# Designing a minibinder against a DUF4440 protein

The target is a DUF4440 domain-containing protein from Phyllobacteriaceae.

Target sequence: MRKETMSGFSEFMKIREAAAEAFTRGKTGEVVALSTSQEPASFFGPDGNILRGAAGVRSAYDEGGSQFGAGGDSRFEIVHAAEGGDIAYWAGVQEAVVEIGGRRVAMSLRVTELFRRENGEWKLVHRHADALRTDE

Starting binder sequence: RKTRKEAAEDEEDVEELVEELEEQLKKAKKKDGGNRHSKYRLRFFQMFLNMLARNPESPRILRELLRRLLSKDKQ

All structures and binding outcomes here are computed predictions, not measurements.

1. Do the binder substitutions Leu21Phe, Gln24Arg and Phe48Tyr damage binding to the target? Result: They do; predicted binding suffers. The substitutions enlarge two side chains in helix 1 and add a hydroxyl in helix 2. Neither this design nor the starting binder can be placed reliably on the target, so contacts cannot explain the loss. The starting binder remains the current lead.

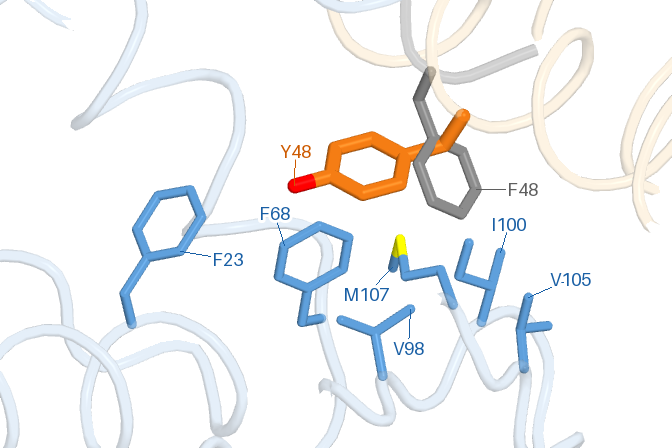
Binder Phe48Tyr is shown with the old side chain gray, the new one orange, and target Phe23, Phe68, Val98, Ile100, Val105 and Met107 blue. The close-ups each come from a single predicted structure, whose polar contacts are dashed; some don't hold up in repeat predictions, and the text doesn't count them.

2. Could Met47Arg, Leu52Gly and Asn55Met weaken the interaction? Result: Yes, they are predicted to weaken it. Helix 2 trades two hydrophobic side chains for a charge and a glycine, and the following loop loses an amide. Glycine may destabilise the helix, but the binding geometry remains uncertain.

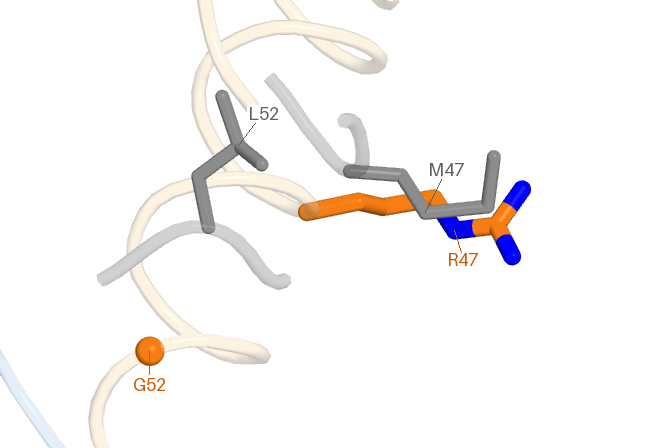
Binder Met47Arg and Leu52Gly, with the old binder laid onto the new pose and no target residue close enough to draw.

3. If the Glu20Phe, Tyr40Val and Met47Lys design were made, would it lose grip on the target? Result: Yes, its grip is expected to loosen. Helix 1 gains an aromatic ring, while helix 2 loses one and acquires a positive charge. With no dependable placement before or after, the cause is unclear.

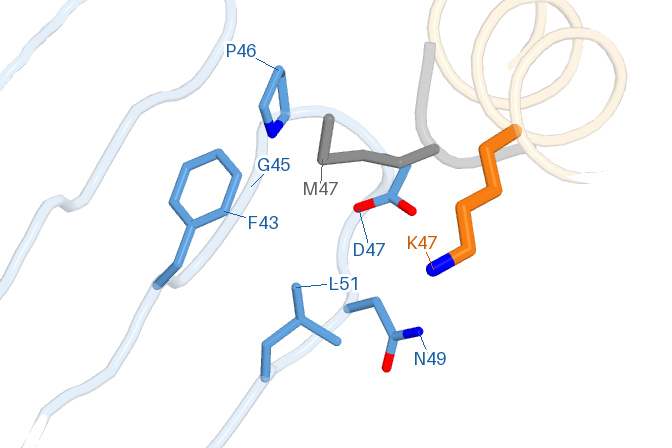
Binder Met47Lys with target Phe43, Gly45, Pro46, Asp47, Asn49 and Leu51.

4. How would you characterise the binding outcome of Met47Asn alone? Result: Impaired binding is predicted. Asparagine is shorter and more polar than methionine and less suited to a helix. Any of these differences could matter in the starting binder, but there are no trustworthy contacts to consult.

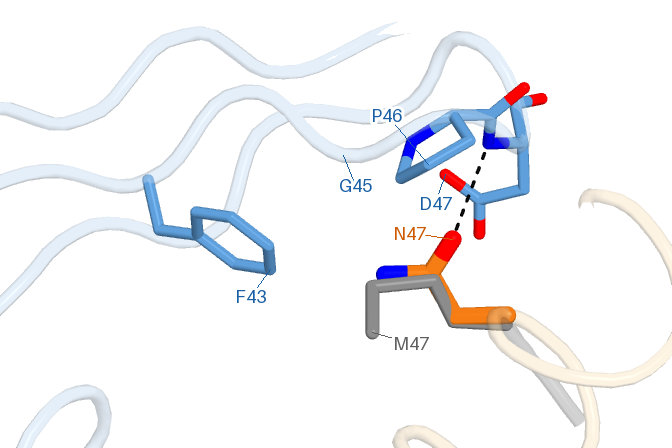
Binder Met47Asn with target Phe43, Gly45, Pro46 and Asp47.

5. How does Met51Val look for binding? Result: Promising; predicted binding improves. The binder now takes a well-defined position, with Val51 in helix 2 nestled against target Pro46, Met107, Leu109 and Ala131. A compact, branched side chain probably fits this hydrophobic patch better than a long, flexible methionine. This design becomes the current lead.

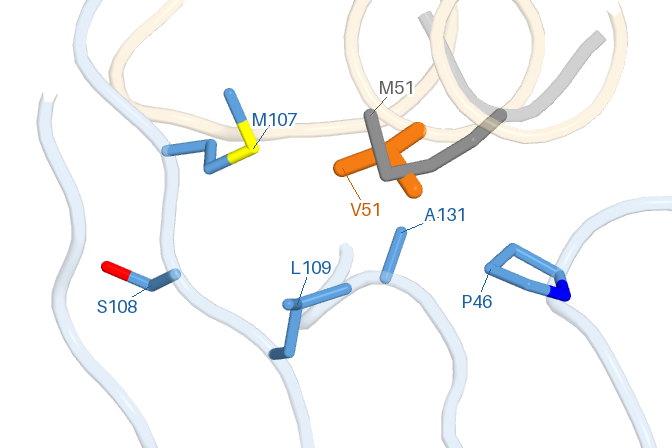
Binder Met51Val with target Pro46, Met107, Ser108, Leu109 and Ala131.

6. Do His37Lys, Phe44Met and Glu57Ala damage binding? Result: They do; predicted binding suffers badly. In helix 2 of the current lead, His37 grazes target Glu63, and Phe44 lies against target Phe23, Phe43, Gly64 and Phe68. Binder Glu57, in a loop, meets target Ala106 and Met107. The new design has no reliable placement, and the blame cannot be assigned to one substitution.

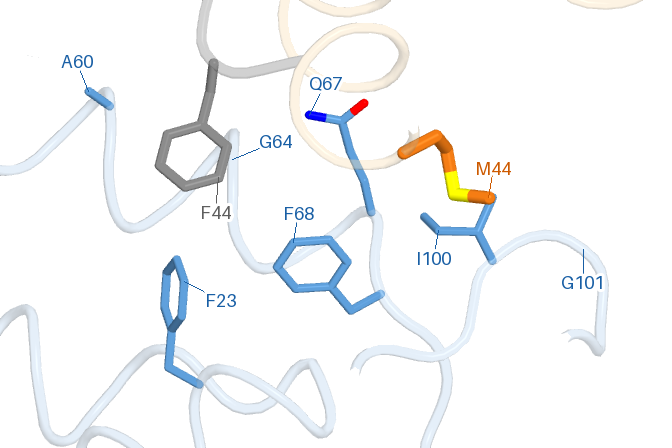
Binder Phe44Met, laid onto the earlier pose, with target Phe23, Ala60, Gly64, Gln67, Phe68, Ile100 and Gly101.

7. Could Arg41His, Leu52Glu and Glu57Phe weaken the interaction? Result: Yes, a large weakening is predicted. In the current lead, Arg41 makes backbone hydrogen bonds with target Glu63 and Gln67, Leu52 rests on target Val105 and Met107, and Glu57 adjoins target Ala106 and Met107. Afterwards the binder's position is uncertain. Bringing a carboxylate to leucine's hydrophobic site is a plausible cause, though it is not tested alone.

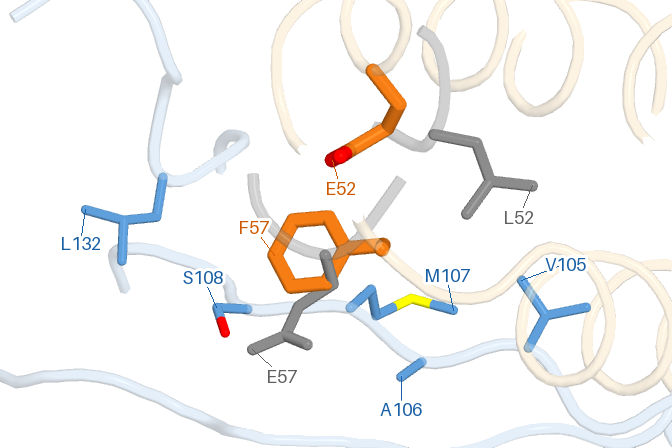
Binder Glu57Phe and Leu52Glu, laid onto the earlier pose, with target Val105, Ala106, Met107, Ser108 and Leu132.

8. If the Leu17Ala, Met47Phe and Pro56Trp design were made, would it lose grip? Result: Yes, its modelled grip loosens greatly. Beforehand, binder Leu17 in helix 1 touches target Arg103 and Val105, binder Met47 covers target Phe43 and Gly45 through Asp47, and binder Pro56 meets target Arg133 and Thr134. Trimming the first side chain while enlarging the others may spoil the fit, and no clear binding mode survives.

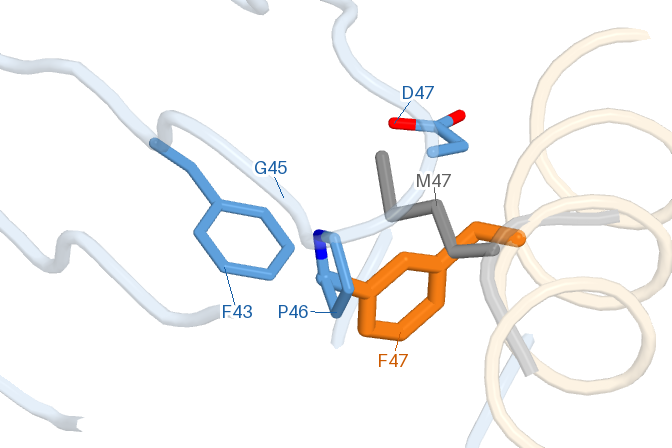
Binder Met47Phe with target Phe43, Gly45, Pro46 and Asp47.

9. How do Asp13Ala, Leu21His and Ser38Arg look for binding? Result: Very poor; predicted binding deteriorates sharply. The original residues, all helical, only brush target Arg103, Ile100 and Glu63, respectively, yet the design loses its defined position. Such light contacts do not explain so large a drop.

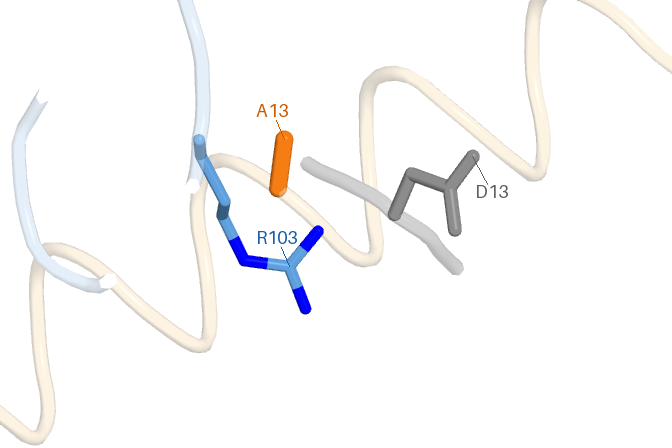
Binder Asp13Ala, laid onto the earlier pose, with target Arg103.

10. How would you characterise the outcome of Ser38Trp, Arg54Met and Pro56Tyr? Result: Severely impaired binding is predicted. Binder Arg54, at the end of helix 2, hydrogen-bonds to the backbone of target Pro46 and lies against target Ala131 and Arg133, despite the latter's like charge. Methionine cannot donate that side-chain bond, which may be why the placement becomes unreliable. Bulky rings replacing binder Ser38, near target Glu63, and binder Pro56, beside target Arg133 and Thr134, could also contribute.

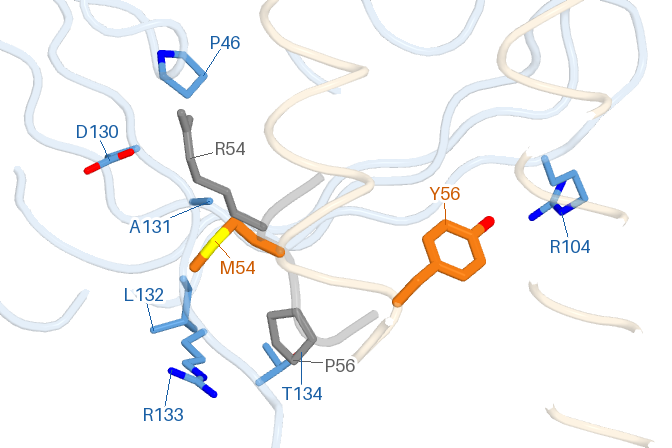
Binder Arg54Met and Pro56Tyr with target Pro46, Arg104, Asp130, Ala131, Leu132, Arg133 and Thr134.

11. Do Leu21Ala, Ser38Asn and Phe48Tyr damage binding? Result: They do; computed binding suffers heavily. Binder Leu21 and Ser38 make only glancing contact, whereas binder Phe48 sits among target Phe68, Val98, Ile100 and Met107. Burying a tyrosine hydroxyl in that nonpolar patch may be costly, but the substitution is not isolated and the new contacts cannot be trusted.

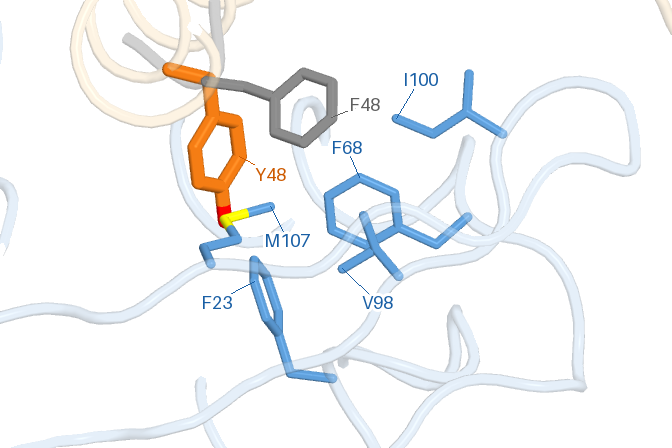
Binder Phe48Tyr with target Phe23, Phe68, Val98, Ile100 and Met107.

12. Could Asp13Lys, Arg41Asn and Arg43Lys weaken the interaction? Result: Yes, they are expected to weaken it greatly. In helix 2 of the current lead, Arg43 forms a salt bridge with target Asp47 and hydrogen-bonds to the backbone of target Ile50, while Arg41 leans on target Gln67. The new design finds no settled position. Lysine may not reproduce arginine's bonding geometry, asparagine has less reach, and binder Lys13 could repel target Arg103.

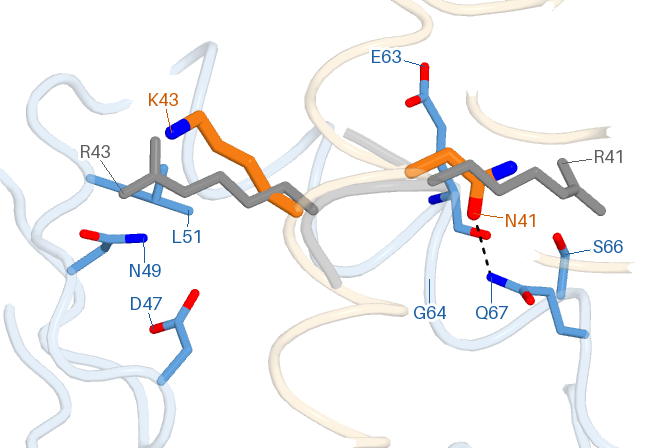
Binder Arg41Asn and Arg43Lys with target Asp47, Asn49, Leu51, Glu63, Gly64, Ser66 and Gln67.

13. If the Asp13Gln, Glu16Asp and Tyr40His design were made, would it lose grip? Result: Yes, its predicted grip loosens. In the current lead, Asp13 skims target Arg103, Glu16 forms a salt bridge with it, and Tyr40 spans target Leu51, Gly56, Ser59, Ala60 and Glu63. A shorter acid and a smaller ring may reach these partners less well, although the resulting arrangement is uncertain.

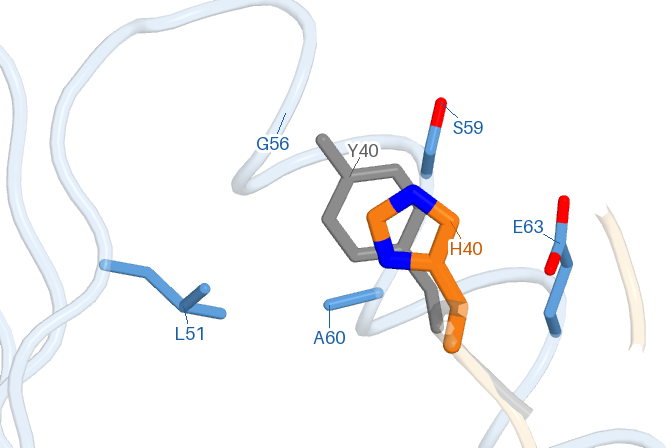
Binder Tyr40His with target Leu51, Gly56, Ser59, Ala60 and Glu63.

14. How would you characterise the outcome of Arg4Pro, Phe45Leu and Phe48Ile? Result: Improved binding is predicted. In helix 2, binder Leu45 touches target Ile100, whereas phenylalanine touched target Gln67. Binder Ile48 keeps target Phe68, Ile100 and Met107 but gives up Val98. Loop position 4 has no lasting contact either way. Elsewhere, binder Gln24 reaches target Ile100 and binder His37 hydrogen-bonds to target Glu63, while binder Arg41, Phe44 and Leu52 shed some contact. Smaller aliphatic side chains may let the helices settle differently. All three substitutions enter the current lead.

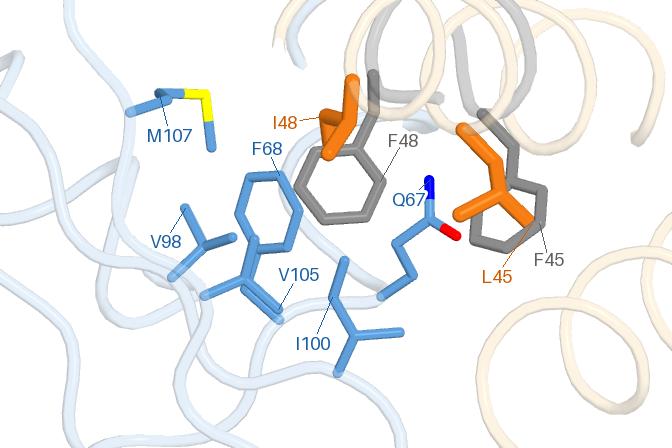
Binder Phe48Ile and Phe45Leu with target Gln67, Phe68, Val98, Ile100, Val105 and Met107.

15. How do Thr3Ser, Lys5Phe and Phe44Met look for binding? Result: Promising; modelled binding improves. Two previously unengaged loop positions join the interface: binder Ser3 hydrogen-bonds to target Glu95, and binder Phe5 lies across the target strands at Asp73 through Arg75 and Glu95 through Val97. Binder Met44 keeps target Phe23 and Gly64, gains Phe68, and loses Phe43, Ala60 and Tyr61. The added loop surface may drive the gain, but no substitution is isolated. All three are carried forward, including Phe44Met, which was part of the much weaker design 6.

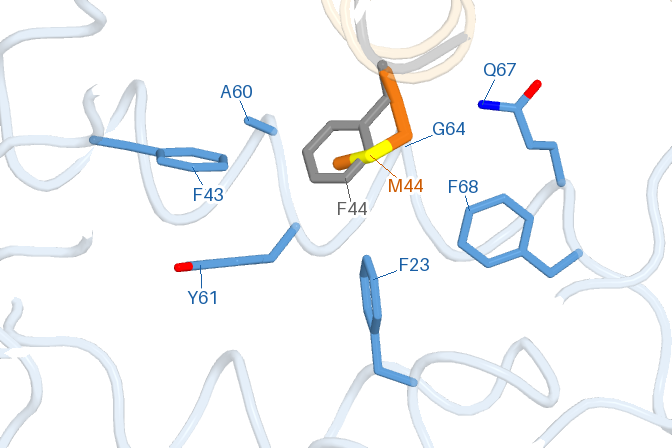
Binder Phe44Met with target Phe23, Phe43, Ala60, Tyr61, Gly64, Gln67 and Phe68.

16. Does Leu17Ile damage binding? Result: It doesn't; predicted binding is about the same. This helix 1 position keeps target Arg103 but loses target Val105. Binder Glu16 gains close contact with target Arg103, while binder Ser3 loses its hydrogen bond to target Glu95. These small shifts appear to balance, and the current lead keeps leucine.

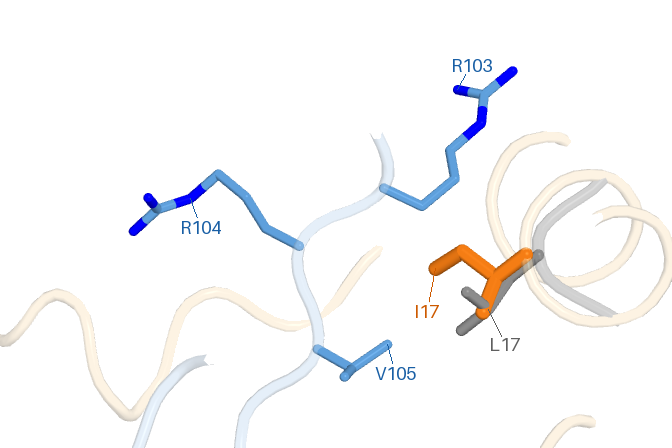
Binder Leu17Ile with target Arg103, Arg104 and Val105.

17. Could Glu9Tyr, Leu17Ile and Met47Asn weaken the interaction? Result: Unlikely; they are predicted to strengthen it. In a binder loop, Tyr9 hydrogen-bonds to the backbone of target Ala106, where glutamate had no consistent partner. Binder Ile17 this time keeps target Val105 and releases Arg103. Binder Asn47 gives up target Phe43 and Gly45, stays against Pro46 and Asp47, and hydrogen-bonds to the latter's backbone. Nearby, binder Asn50 gains contact with target Pro46. The new hydrogen bonds may explain the gain, but Met47Asn alone was unfavourable in design 4, so it either depends on its surroundings or is offset by its companions. All three substitutions are kept.

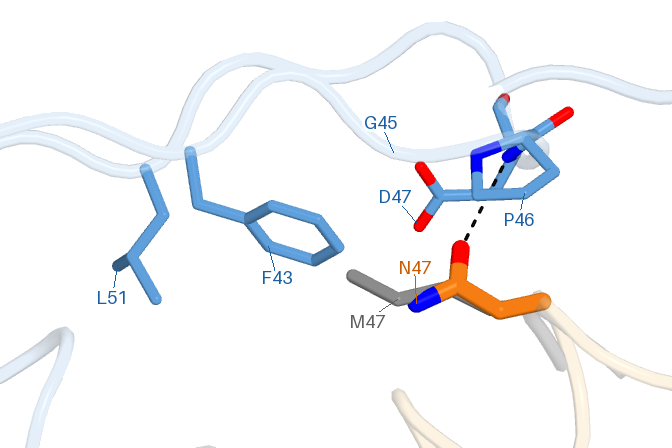
Binder Met47Asn with target Phe43, Gly45, Pro46, Asp47 and Leu51.

Design 17 is the best overall, with a confidently modelled interface and far better predicted binding than the start. It carries Thr3Ser, Arg4Pro, Lys5Phe, Glu9Tyr, Leu17Ile, Phe44Met, Phe45Leu, Met47Asn, Phe48Ile and Met51Val.

Final binder sequence: RKSPFEAAYDEEDVEEIVEELEEQLKKAKKKDGGNRHSKYRLRMLQNILNVLARNPESPRILRELLRRLLSKDKQ

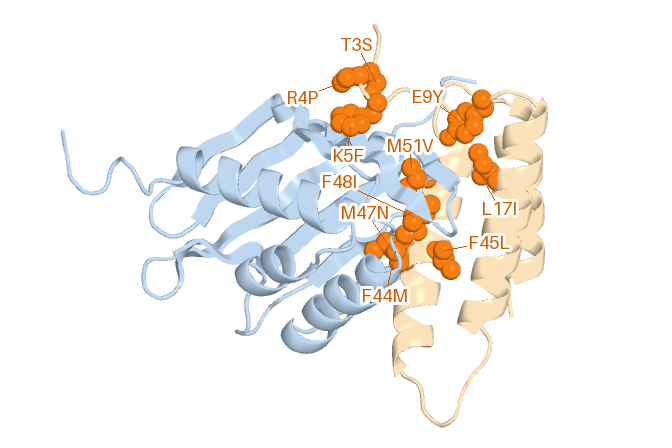
The whole final complex, with the target pale blue, the binder pale orange, and side chains that differ from the start as orange spheres.

For this target, the predictions favor a hydrophobic face on binder helix 2 with modestly sized side chains. The clearest case is valine at 51, against target Pro46, Met107, Leu109 and Ala131, the only substitution that helps when tried alone. Methionine at 44, leucine at 45 and isoleucine at 48 extend that face over target Phe23, Phe68 and Ile100, though their support comes from combined changes.

Around this core, the favored binder offers aromatic rings and polar partners. Its Phe5 covers the target strands near Arg75 and Val97, and its Tyr40 lies along the target helix at Ser59 and Ala60. Binder Tyr9, Asn47, Arg54 and Asn55 hydrogen-bond to the target backbone, while binder Glu16 and Arg54 form salt bridges with target Arg103 and Asp130, respectively.

More tentatively, because these changes come in groups, the predictions argue against tyrosine at binder position 48, glycine or glutamate at 52, a positive charge or phenylalanine at 47, and large rings in place of Pro56. They also favor keeping binder Leu21, Ser38, Tyr40 and the arginines at 41, 43 and 54, since every design that replaces one of them is predicted to bind less well.